# Design review: an antibody Fv against an E2F/DP winged-helix domain

The binder covered a partly hydrophobic helical face, neighboring loops carrying aspartates, and a tryptophan-bearing strand near the end of the target chain. This surface belonged to an E2F/DP family winged-helix DNA-binding domain-containing protein from Otomorpha.

Target sequence: THTHTTEPHFAWHYRCDVSLWKLTKRFMELFCMAPDGILDLKEATQKLGTHKRRVYDITNVLFGIDVIQKESANKIKWS

Starting Fv: VH: QVQLQQSGPGLVKPSQTLSLTCTVAGGSISNRNYHWSWIRQPAGKGLEWIGRILILGFAAYNPSLKSRVTISVDTSKNQFSLRLSSVTAEDTAVYYCARDYHVRGSGSDWIDVWGKGTTVTVSS VL: AIRMTQSPSSLSASVGDRVTITCQASQDLKKHVNWYQQKPGKAPKLLIYVASNLHTGVPSRFSGSGFGTDFTFTISSLQPEDIATYYCQQSYTMLFTFGQGTKLEIK

Backbone model:
Amino acid sequence: THTHTTEPHFAWHYRCDVSLWKLTKRFMELFCMAPDGILDLKEATQKLGTHKRRVYDITNVLFGIDVIQKESANKIKWS
Amino acid sequence: QVQLQQSGPGLVKPSQTLSLTCTVAGGSISNRNYHWSWIRQPAGKGLEWIGRILILGFAAYNPSLKSRVTISVDTSKNQFSLRLSSVTAEDTAVYYCARDYHVRGSGSDWIDVWGKGTTVTVSS
Amino acid sequence: AIRMTQSPSSLSASVGDRVTITCQASQDLKKHVNWYQQKPGKAPKLLIYVASNLHTGVPSRFSGSGFGTDFTFTISSLQPEDIATYYCQQSYTMLFTFGQGTKLEIK
Repeated sequence: THTHTTEPHFAWHYRCDVSLWKLTKRFMELFCMAPDGILDLKEATQKLGTHKRRVYDITNVLFGIDVIQKESANKIKWS
Repeated sequence: QVQLQQSGPGLVKPSQTLSLTCTVAGGSISNRNYHWSWIRQPAGKGLEWIGRILILGFAAYNPSLKSRVTISVDTSKNQFSLRLSSVTAEDTAVYYCARDYHVRGSGSDWIDVWGKGTTVTVSS
Repeated sequence: AIRMTQSPSSLSASVGDRVTITCQASQDLKKHVNWYQQKPGKAPKLLIYVASNLHTGVPSRFSGSGFGTDFTFTISSLQPEDIATYYCQQSYTMLFTFGQGTKLEIK
């Protein structure tokens, strides 16, 4: 079933479907297990079994609301 | 100073859902420098971290409890809550809510404020 | 899940003794380990954060050190009010883990 569709998920109502929503939940679970709070986006894309463009859609939203920050070329860190 | 005020029933029957609430007094639950945890401790035993609420309603959970636990936040009431489903006698414990100080940008967190605890007994 | 193993599980010491408690992690945590004190019947409280930093108001007889997998918590001169159970905790991931605790008693 879907997570709550109100304020915390506002970015999803413009360009998302159910599968992208489930992908975002799985992305966050990977982040929770990330050593030192640093997630490798190549590794995340591979583990999620998805196109890198969809991962960038997720991270662009998270960057825009200052939830994550760039650590290095392919790595992000929890803000 | 920030205080954590716990509420919820102390007695829950087996197979039911344990539900506890923690109200943040003297500070805002929306402050991004903090995350909010639940921890439990069976009598005479060690501390077990249950999970914590993060931003955007996402939570991190102890893998051993993940299938039965939900932590949520109500910003309008300045509260966060724990729901633990399908309880058994093994869930009898003191339950603490806590505030995690989050060092923005570094990923270093620690628990700097603890509630006083709520003794929950699971019994017929 | 990251495991945290404390040693010893319990100990007795005399007032004035130097007390050392260790915490060993199942993987490299860098310095992301915190220490808590829990007195009987009370909620825990933070003593040491990020391996070696003393939390505000904590007496200077308490200290911590370590990096990687081996962490040490020390009370330089044990006082009667230090009777408590002590816990290490990792924050290297967002999924916190506590050690099993060390119960400290006064002889």

None of these antibodies was made or assayed, so all structures and outcomes are computed predictions. Binder residues are marked HC (heavy chain) or LC (light chain), and unmarked residues are the target's. Numbering runs sequentially along each chain, without an antibody numbering scheme.

## 1. HC p.Arg32Tyr

In CDR-H1, HC Arg32 hydrogen-bonded to the backbone of Ile65 and Asp66. Tyrosine was expected to reduce affinity relative to the starting design. It made no lasting contact, probably because a rigid, neutral ring suited this acidic spot less than a flexible cation.

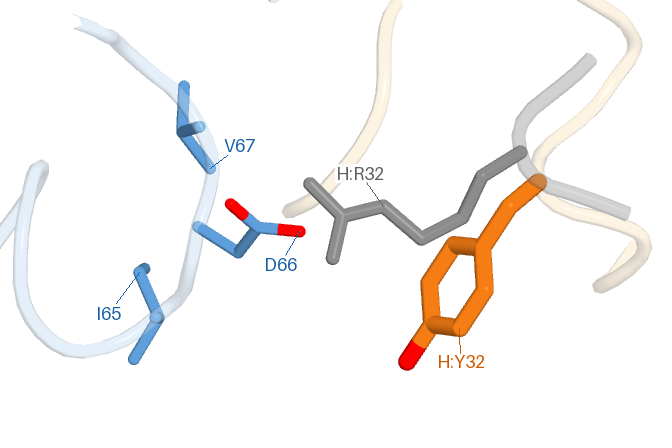
HC p.Arg32Tyr beside Ile65, Asp66 and Val67, with the old side chain gray, the new one orange and target residues blue. Throughout, dashed lines are the polar contacts of just the one model drawn; a bond that most other predictions lack is treated as absent in the text.

## 2. HC p.His102Leu

HC His102, in CDR-H3, lay against Ser79 and hydrogen-bonded to its backbone. With leucine, predicted affinity stayed about level, and the substitution was not kept. Leucine leaned on Trp78 and HC Gly105 gained a bond to Lys77. These gains may have offset losses that included the salt bridge between HC Arg104 and Asp66.

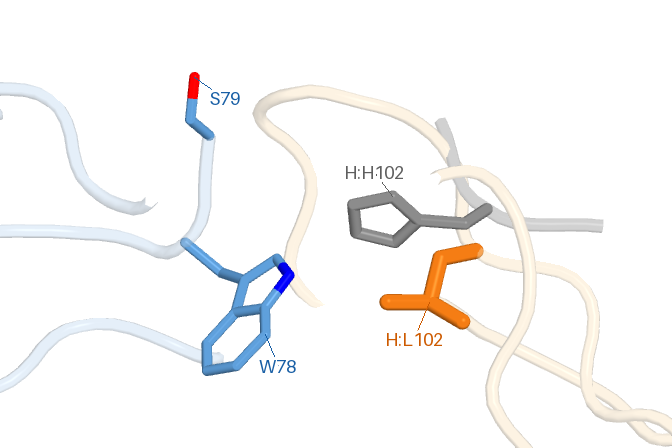
HC p.His102Leu with Trp78 and Ser79.

## 3. HC p.Ala60Arg, HC p.Gly105Gln and LC p.His32Asn

HC Ala60 touched Cys32, HC Gly105 shared a backbone hydrogen bond with Ser79, and LC His32 bonded to Asp36. Replacing all three was expected to reduce affinity sharply. The variant could not be placed reliably on the target. Crowding at the two small residues was plausible, but no substitution was isolated.

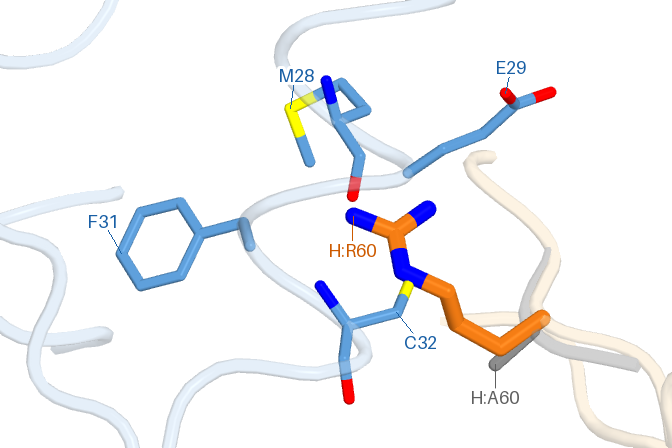
HC p.Ala60Arg overlaid on the earlier pose, near Met28, Glu29, Phe31 and Cys32.

## 4. HC p.His35Glu, HC p.Arg104Leu and HC p.Gly105Gln

HC His35 rested on Trp78, HC Arg104 paired with Asp66, and HC Gly105 bonded to Ser79. A large reduction in affinity was predicted for this combination. No dependable binding arrangement emerged. Removing a salt bridge, adding an acid beside tryptophan and enlarging the glycine could each have contributed.

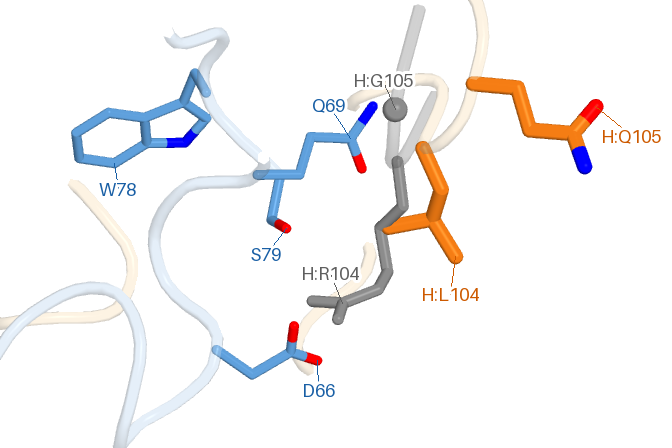
HC p.Arg104Leu and HC p.Gly105Gln overlaid on the earlier pose, with Asp66, Gln69, Trp78 and Ser79.

## 5. HC p.Leu54Ile

HC Leu54, in CDR-H2, sat against Trp78. Its isomer was expected to leave affinity essentially unchanged and was not adopted. Isoleucine made the same contact, suggesting that the tryptophan accepted either aliphatic shape.

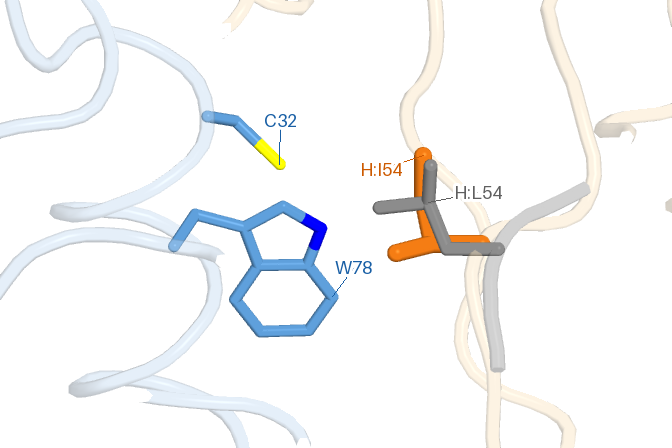
HC p.Leu54Ile near Cys32 and Trp78.

## 6. LC p.Tyr92Asp

In CDR-L3, LC Tyr92 covered Pro35 and Asp36 and formed a backbone hydrogen bond with the latter. Aspartate was expected to reduce affinity greatly. The modelled complex became uncertain, plausibly because the substitution removed aromatic packing against proline and brought a negative charge toward Asp36.

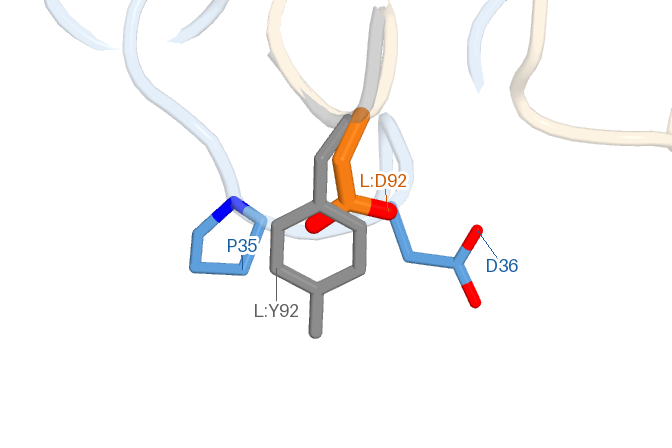
LC p.Tyr92Asp overlaid on the earlier pose, beside Pro35 and Asp36.

## 7. HC p.Arg32Ser, LC p.His32Ile and LC p.Leu95Phe

HC Arg32 bonded to the backbone of Ile65 and Asp66, LC His32 bonded to Asp36, and LC Leu95 touched Cys32. Predicted affinity fell steeply when all three were replaced. No trustworthy pose remained, so lost hydrogen bonds could not be separated from added bulk as possible causes.

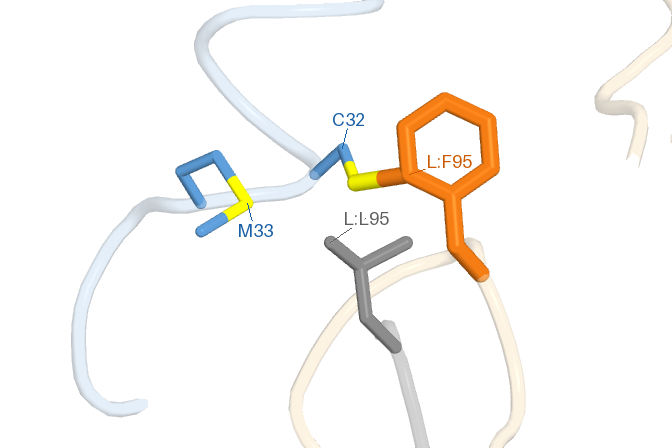
LC p.Leu95Phe with Cys32 and Met33.

## 8. HC p.Gly107Asn

HC Gly107, in CDR-H3, only grazed Lys77. Asparagine was expected to enhance affinity, and this variant replaced the starting design as the running best. The new side chain reached Asp36 and Gly37, while the HC Gly105 backbone gained a bond to Lys77. A small amide probably filled unused space beside the polar loop.

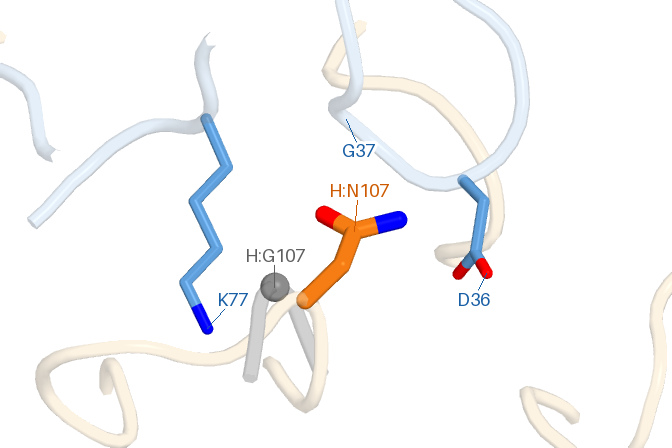
HC p.Gly107Asn among Asp36, Gly37 and Lys77.

## 9. HC p.Arg104Ser

HC Arg104 formed a salt bridge with Asp66 and lay against Ser79. Shortening it to serine was expected to reduce affinity. Serine merely brushed Gln69 and Ser79, apparently lacking the reach and charge to engage Asp66.

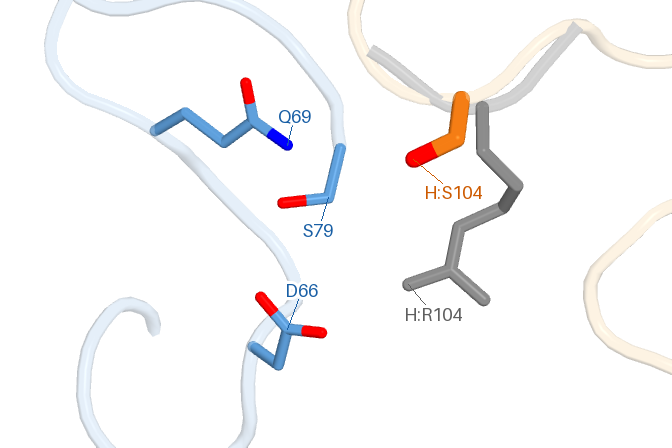
HC p.Arg104Ser with Asp66, Gln69 and Ser79.

## 10. HC p.Ala60Ile

The methyl group of HC Ala60, in CDR-H2, met Cys32 on the helix. Isoleucine brought a large reduction in expected affinity. It still touched Cys32, but HC Phe58 lost contact with Trp21, suggesting that the extra bulk shifted the loop's fit against the helix.

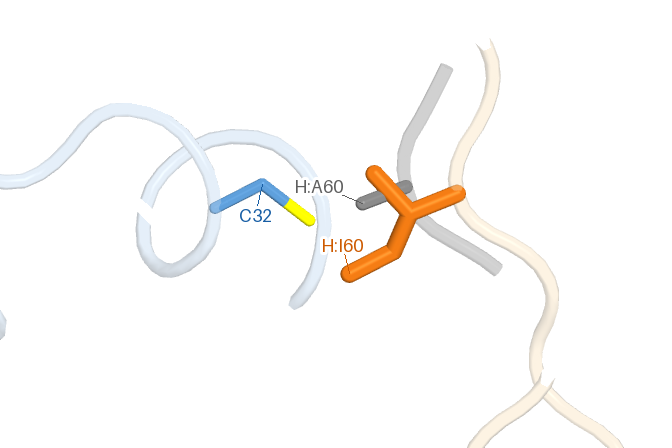
HC p.Ala60Ile beside Cys32.

## 11. HC p.His102Asn

In the running best, HC His102 contacted Trp78 and bonded to the Ser79 backbone. Asparagine was predicted to reduce affinity. It scarcely reached either residue, and HC Asn107 lost contact with Gly37. Since leucine had been tolerated, enough bulk to meet Trp78 probably mattered more than polarity.

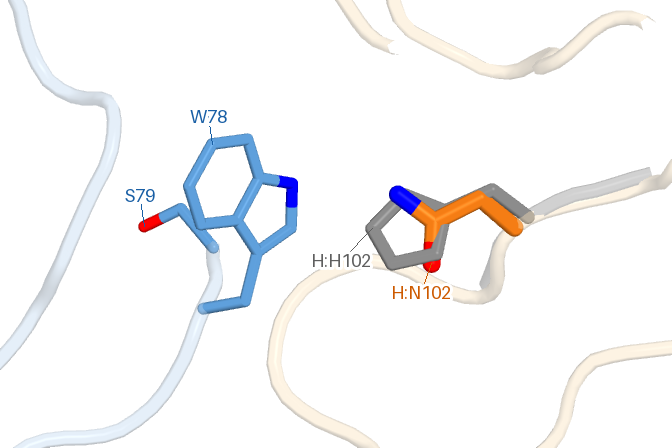
HC p.His102Asn near Trp78 and Ser79.

## 12. LC p.Leu95Thr

LC Leu95, in CDR-L3, nestled against Cys32 and Met33. Lower affinity was expected with threonine. Only the Met33 contact survived, so the shorter, more polar side chain seemed to cover this hydrophobic patch less well.

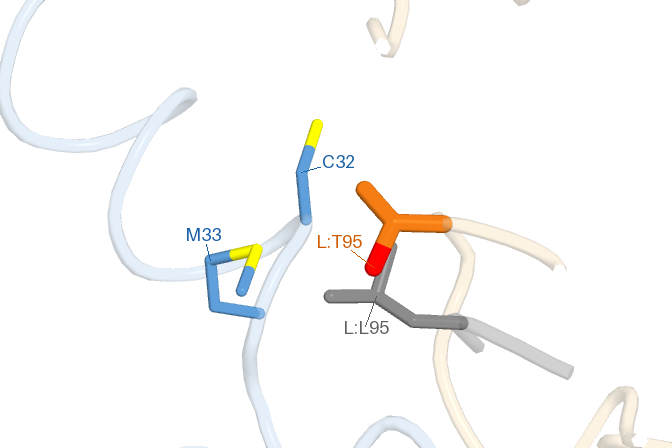
LC p.Leu95Thr with Cys32 and Met33.

## 13. LC p.Met94Lys

LC Met94 lay against Cys32 and Trp78 and shared a backbone hydrogen bond with Cys32. The lysine variant, expected to enhance affinity, became the running best. Lysine kept those contacts, presumably packing through its methylene groups, while HC Ile55 parted from Trp78 and HC Asn107 from Gly37. The contacts did not explain the gain.

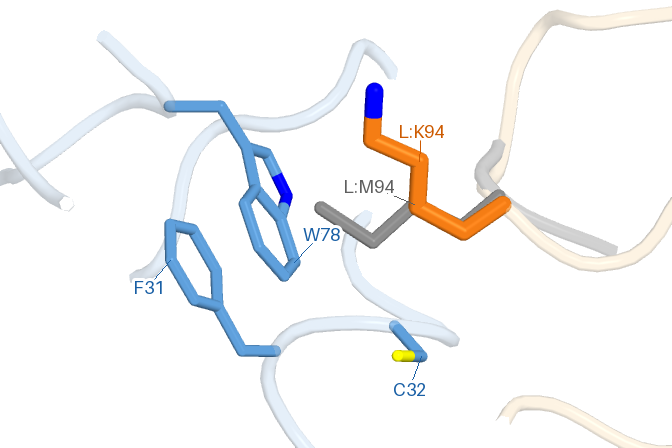
LC p.Met94Lys beside Phe31, Cys32 and Trp78.

## 14. LC p.Leu95Glu

LC Leu95 now rested on Met33 alone. Introducing glutamate was expected to reduce affinity. It made only glancing contact with Cys32 and Met33, which, like the threonine result, suggested a preference for nonpolar packing here.

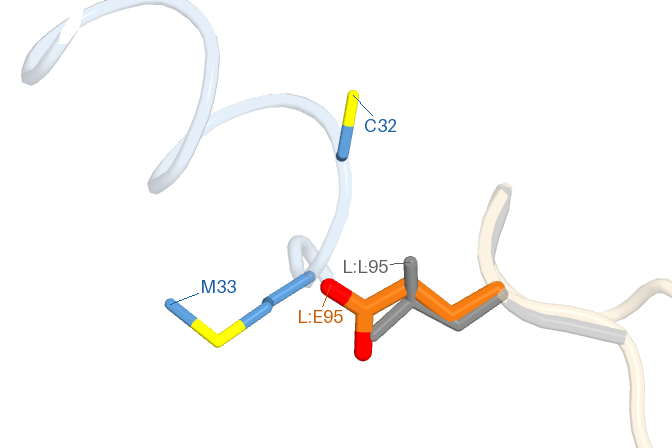
LC p.Leu95Glu near Cys32 and Met33.

## 15. HC p.Arg32Phe, HC p.Gly105Ala and LC p.Lys94Glu

HC Arg32 bonded to Ile65 and Asp66, HC Gly105 bonded to Lys77 and Ser79, and LC Lys94 engaged Cys32 and Trp78. Together, the substitutions were expected to reduce affinity severely. The Fv's placement became unreliable. The shift toward negative charge or a methyl group at the glycine might have contributed, but their effects were inseparable.

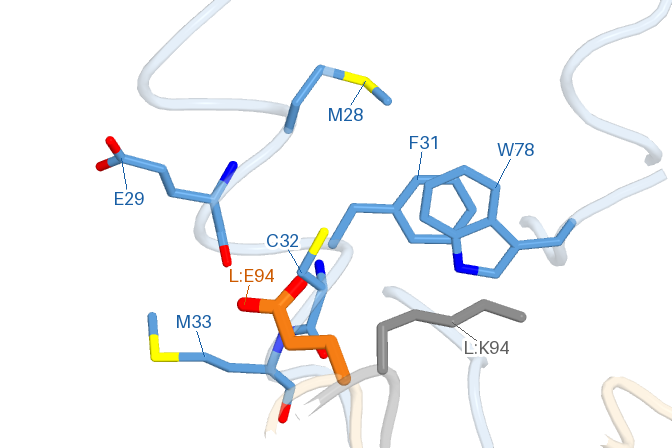
LC p.Lys94Glu overlaid on the earlier pose, with Glu29, Cys32, Met33 and Trp78.

## 16. HC p.Arg32Lys

HC Arg32 still held the backbone of Ile65 and Asp66. Lysine left expected affinity about the same, and arginine was retained. Lysine only skimmed those residues, so, given the tyrosine result, positive charge near Asp66 may have counted for more than the hydrogen bonds.

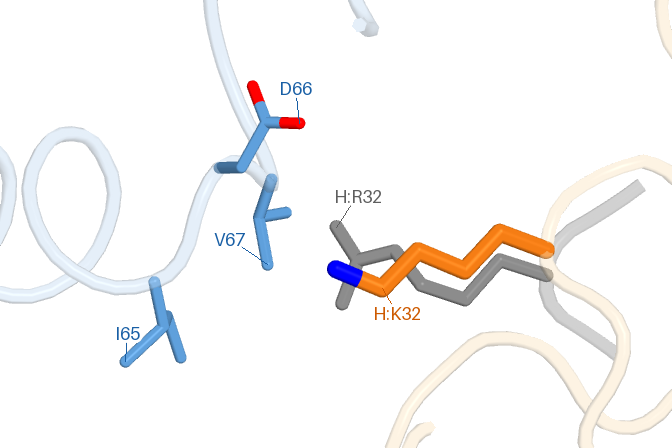
HC p.Arg32Lys beside Ile65, Asp66 and Val67.

## 17. HC p.Asn33Ser, HC p.Gly57Asp and LC p.Thr93Ile

HC Asn33 in CDR-H1 and HC Gly57 in CDR-H2 had no persistent target contacts, whereas LC Thr93 touched Met33. The combination was expected to enhance affinity and became the running best. LC Ile93 stayed on Met33, HC Asp57 grazed Trp21, and HC Ser33 remained unengaged. HC Phe58 exchanged Trp21 and Thr24 for Glu29 and Cys32, and HC Leu56 left Ile65. A more hydrophobic partner for Met33 or a resettled CDR-H2 could have helped, but no single substitution could be credited.

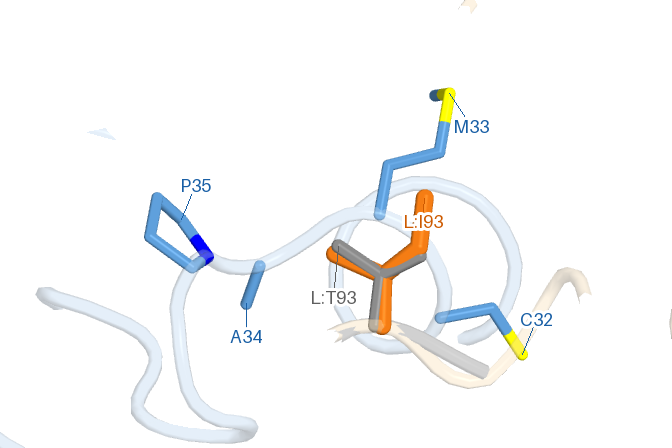
LC p.Thr93Ile with Cys32, Met33, Ala34 and Pro35.

## The final design

Variant 17 was the overall best, carrying HC p.Asn33Ser, HC p.Gly57Asp, HC p.Gly107Asn, LC p.Thr93Ile and LC p.Met94Lys. Together, these were expected to enhance affinity greatly over the start, and the interface was modelled with confidence.

Final Fv: VH: QVQLQQSGPGLVKPSQTLSLTCTVAGGSISNRSYHWSWIRQPAGKGLEWIGRILILDFAAYNPSLKSRVTISVDTSKNQFSLRLSSVTAEDTAVYYCARDYHVRGSNSDWIDVWGKGTTVTVSS VL: AIRMTQSPSSLSASVGDRVTITCQASQDLKKHVNWYQQKPGKAPKLLIYVASNLHTGVPSRFSGSGFGTDFTFTISSLQPEDIATYYCQQSYIKLFTFGQGTKLEIK

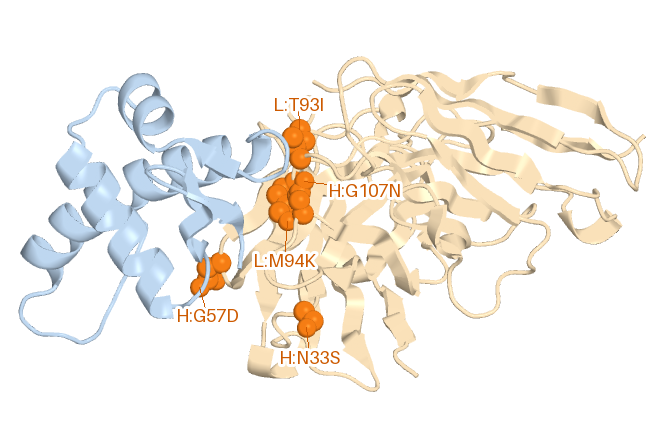
The final complex, with the target pale blue, the binder pale orange and side chains that differ from the start as orange spheres.

## What this target wants from a binder

Around Asp36, the predictions favored hydrogen-bond donors and positive charge. In the final model, HC Asn107 bonded to its side chain and backbone, LC His32 added a hydrogen bond, and LC Lys30 formed a salt bridge. The aromatic LC Tyr92 covered the adjoining Pro35. Near Asp66, long cations were preferred: arginine at HC 104, and arginine or lysine at HC 32.

Along the helix, the favored design offered close nonpolar packing through HC Phe58, a small HC Ala60, LC Ile93 and LC Leu95, with LC Lys94 spanning Cys32 and Trp78. Trp78 accepted leucine or isoleucine at HC 54 and histidine or leucine at HC 102, while the HC Gly105 backbone held Lys77 and Ser79.

The predictions argued against bulk at HC 60, an acid at LC 92, polar residues at LC 95, an aromatic ring at HC 32, and short polar side chains at HC 102 or HC 104. Keeping HC Gly105 also looked prudent, although it was only ever replaced alongside other residues.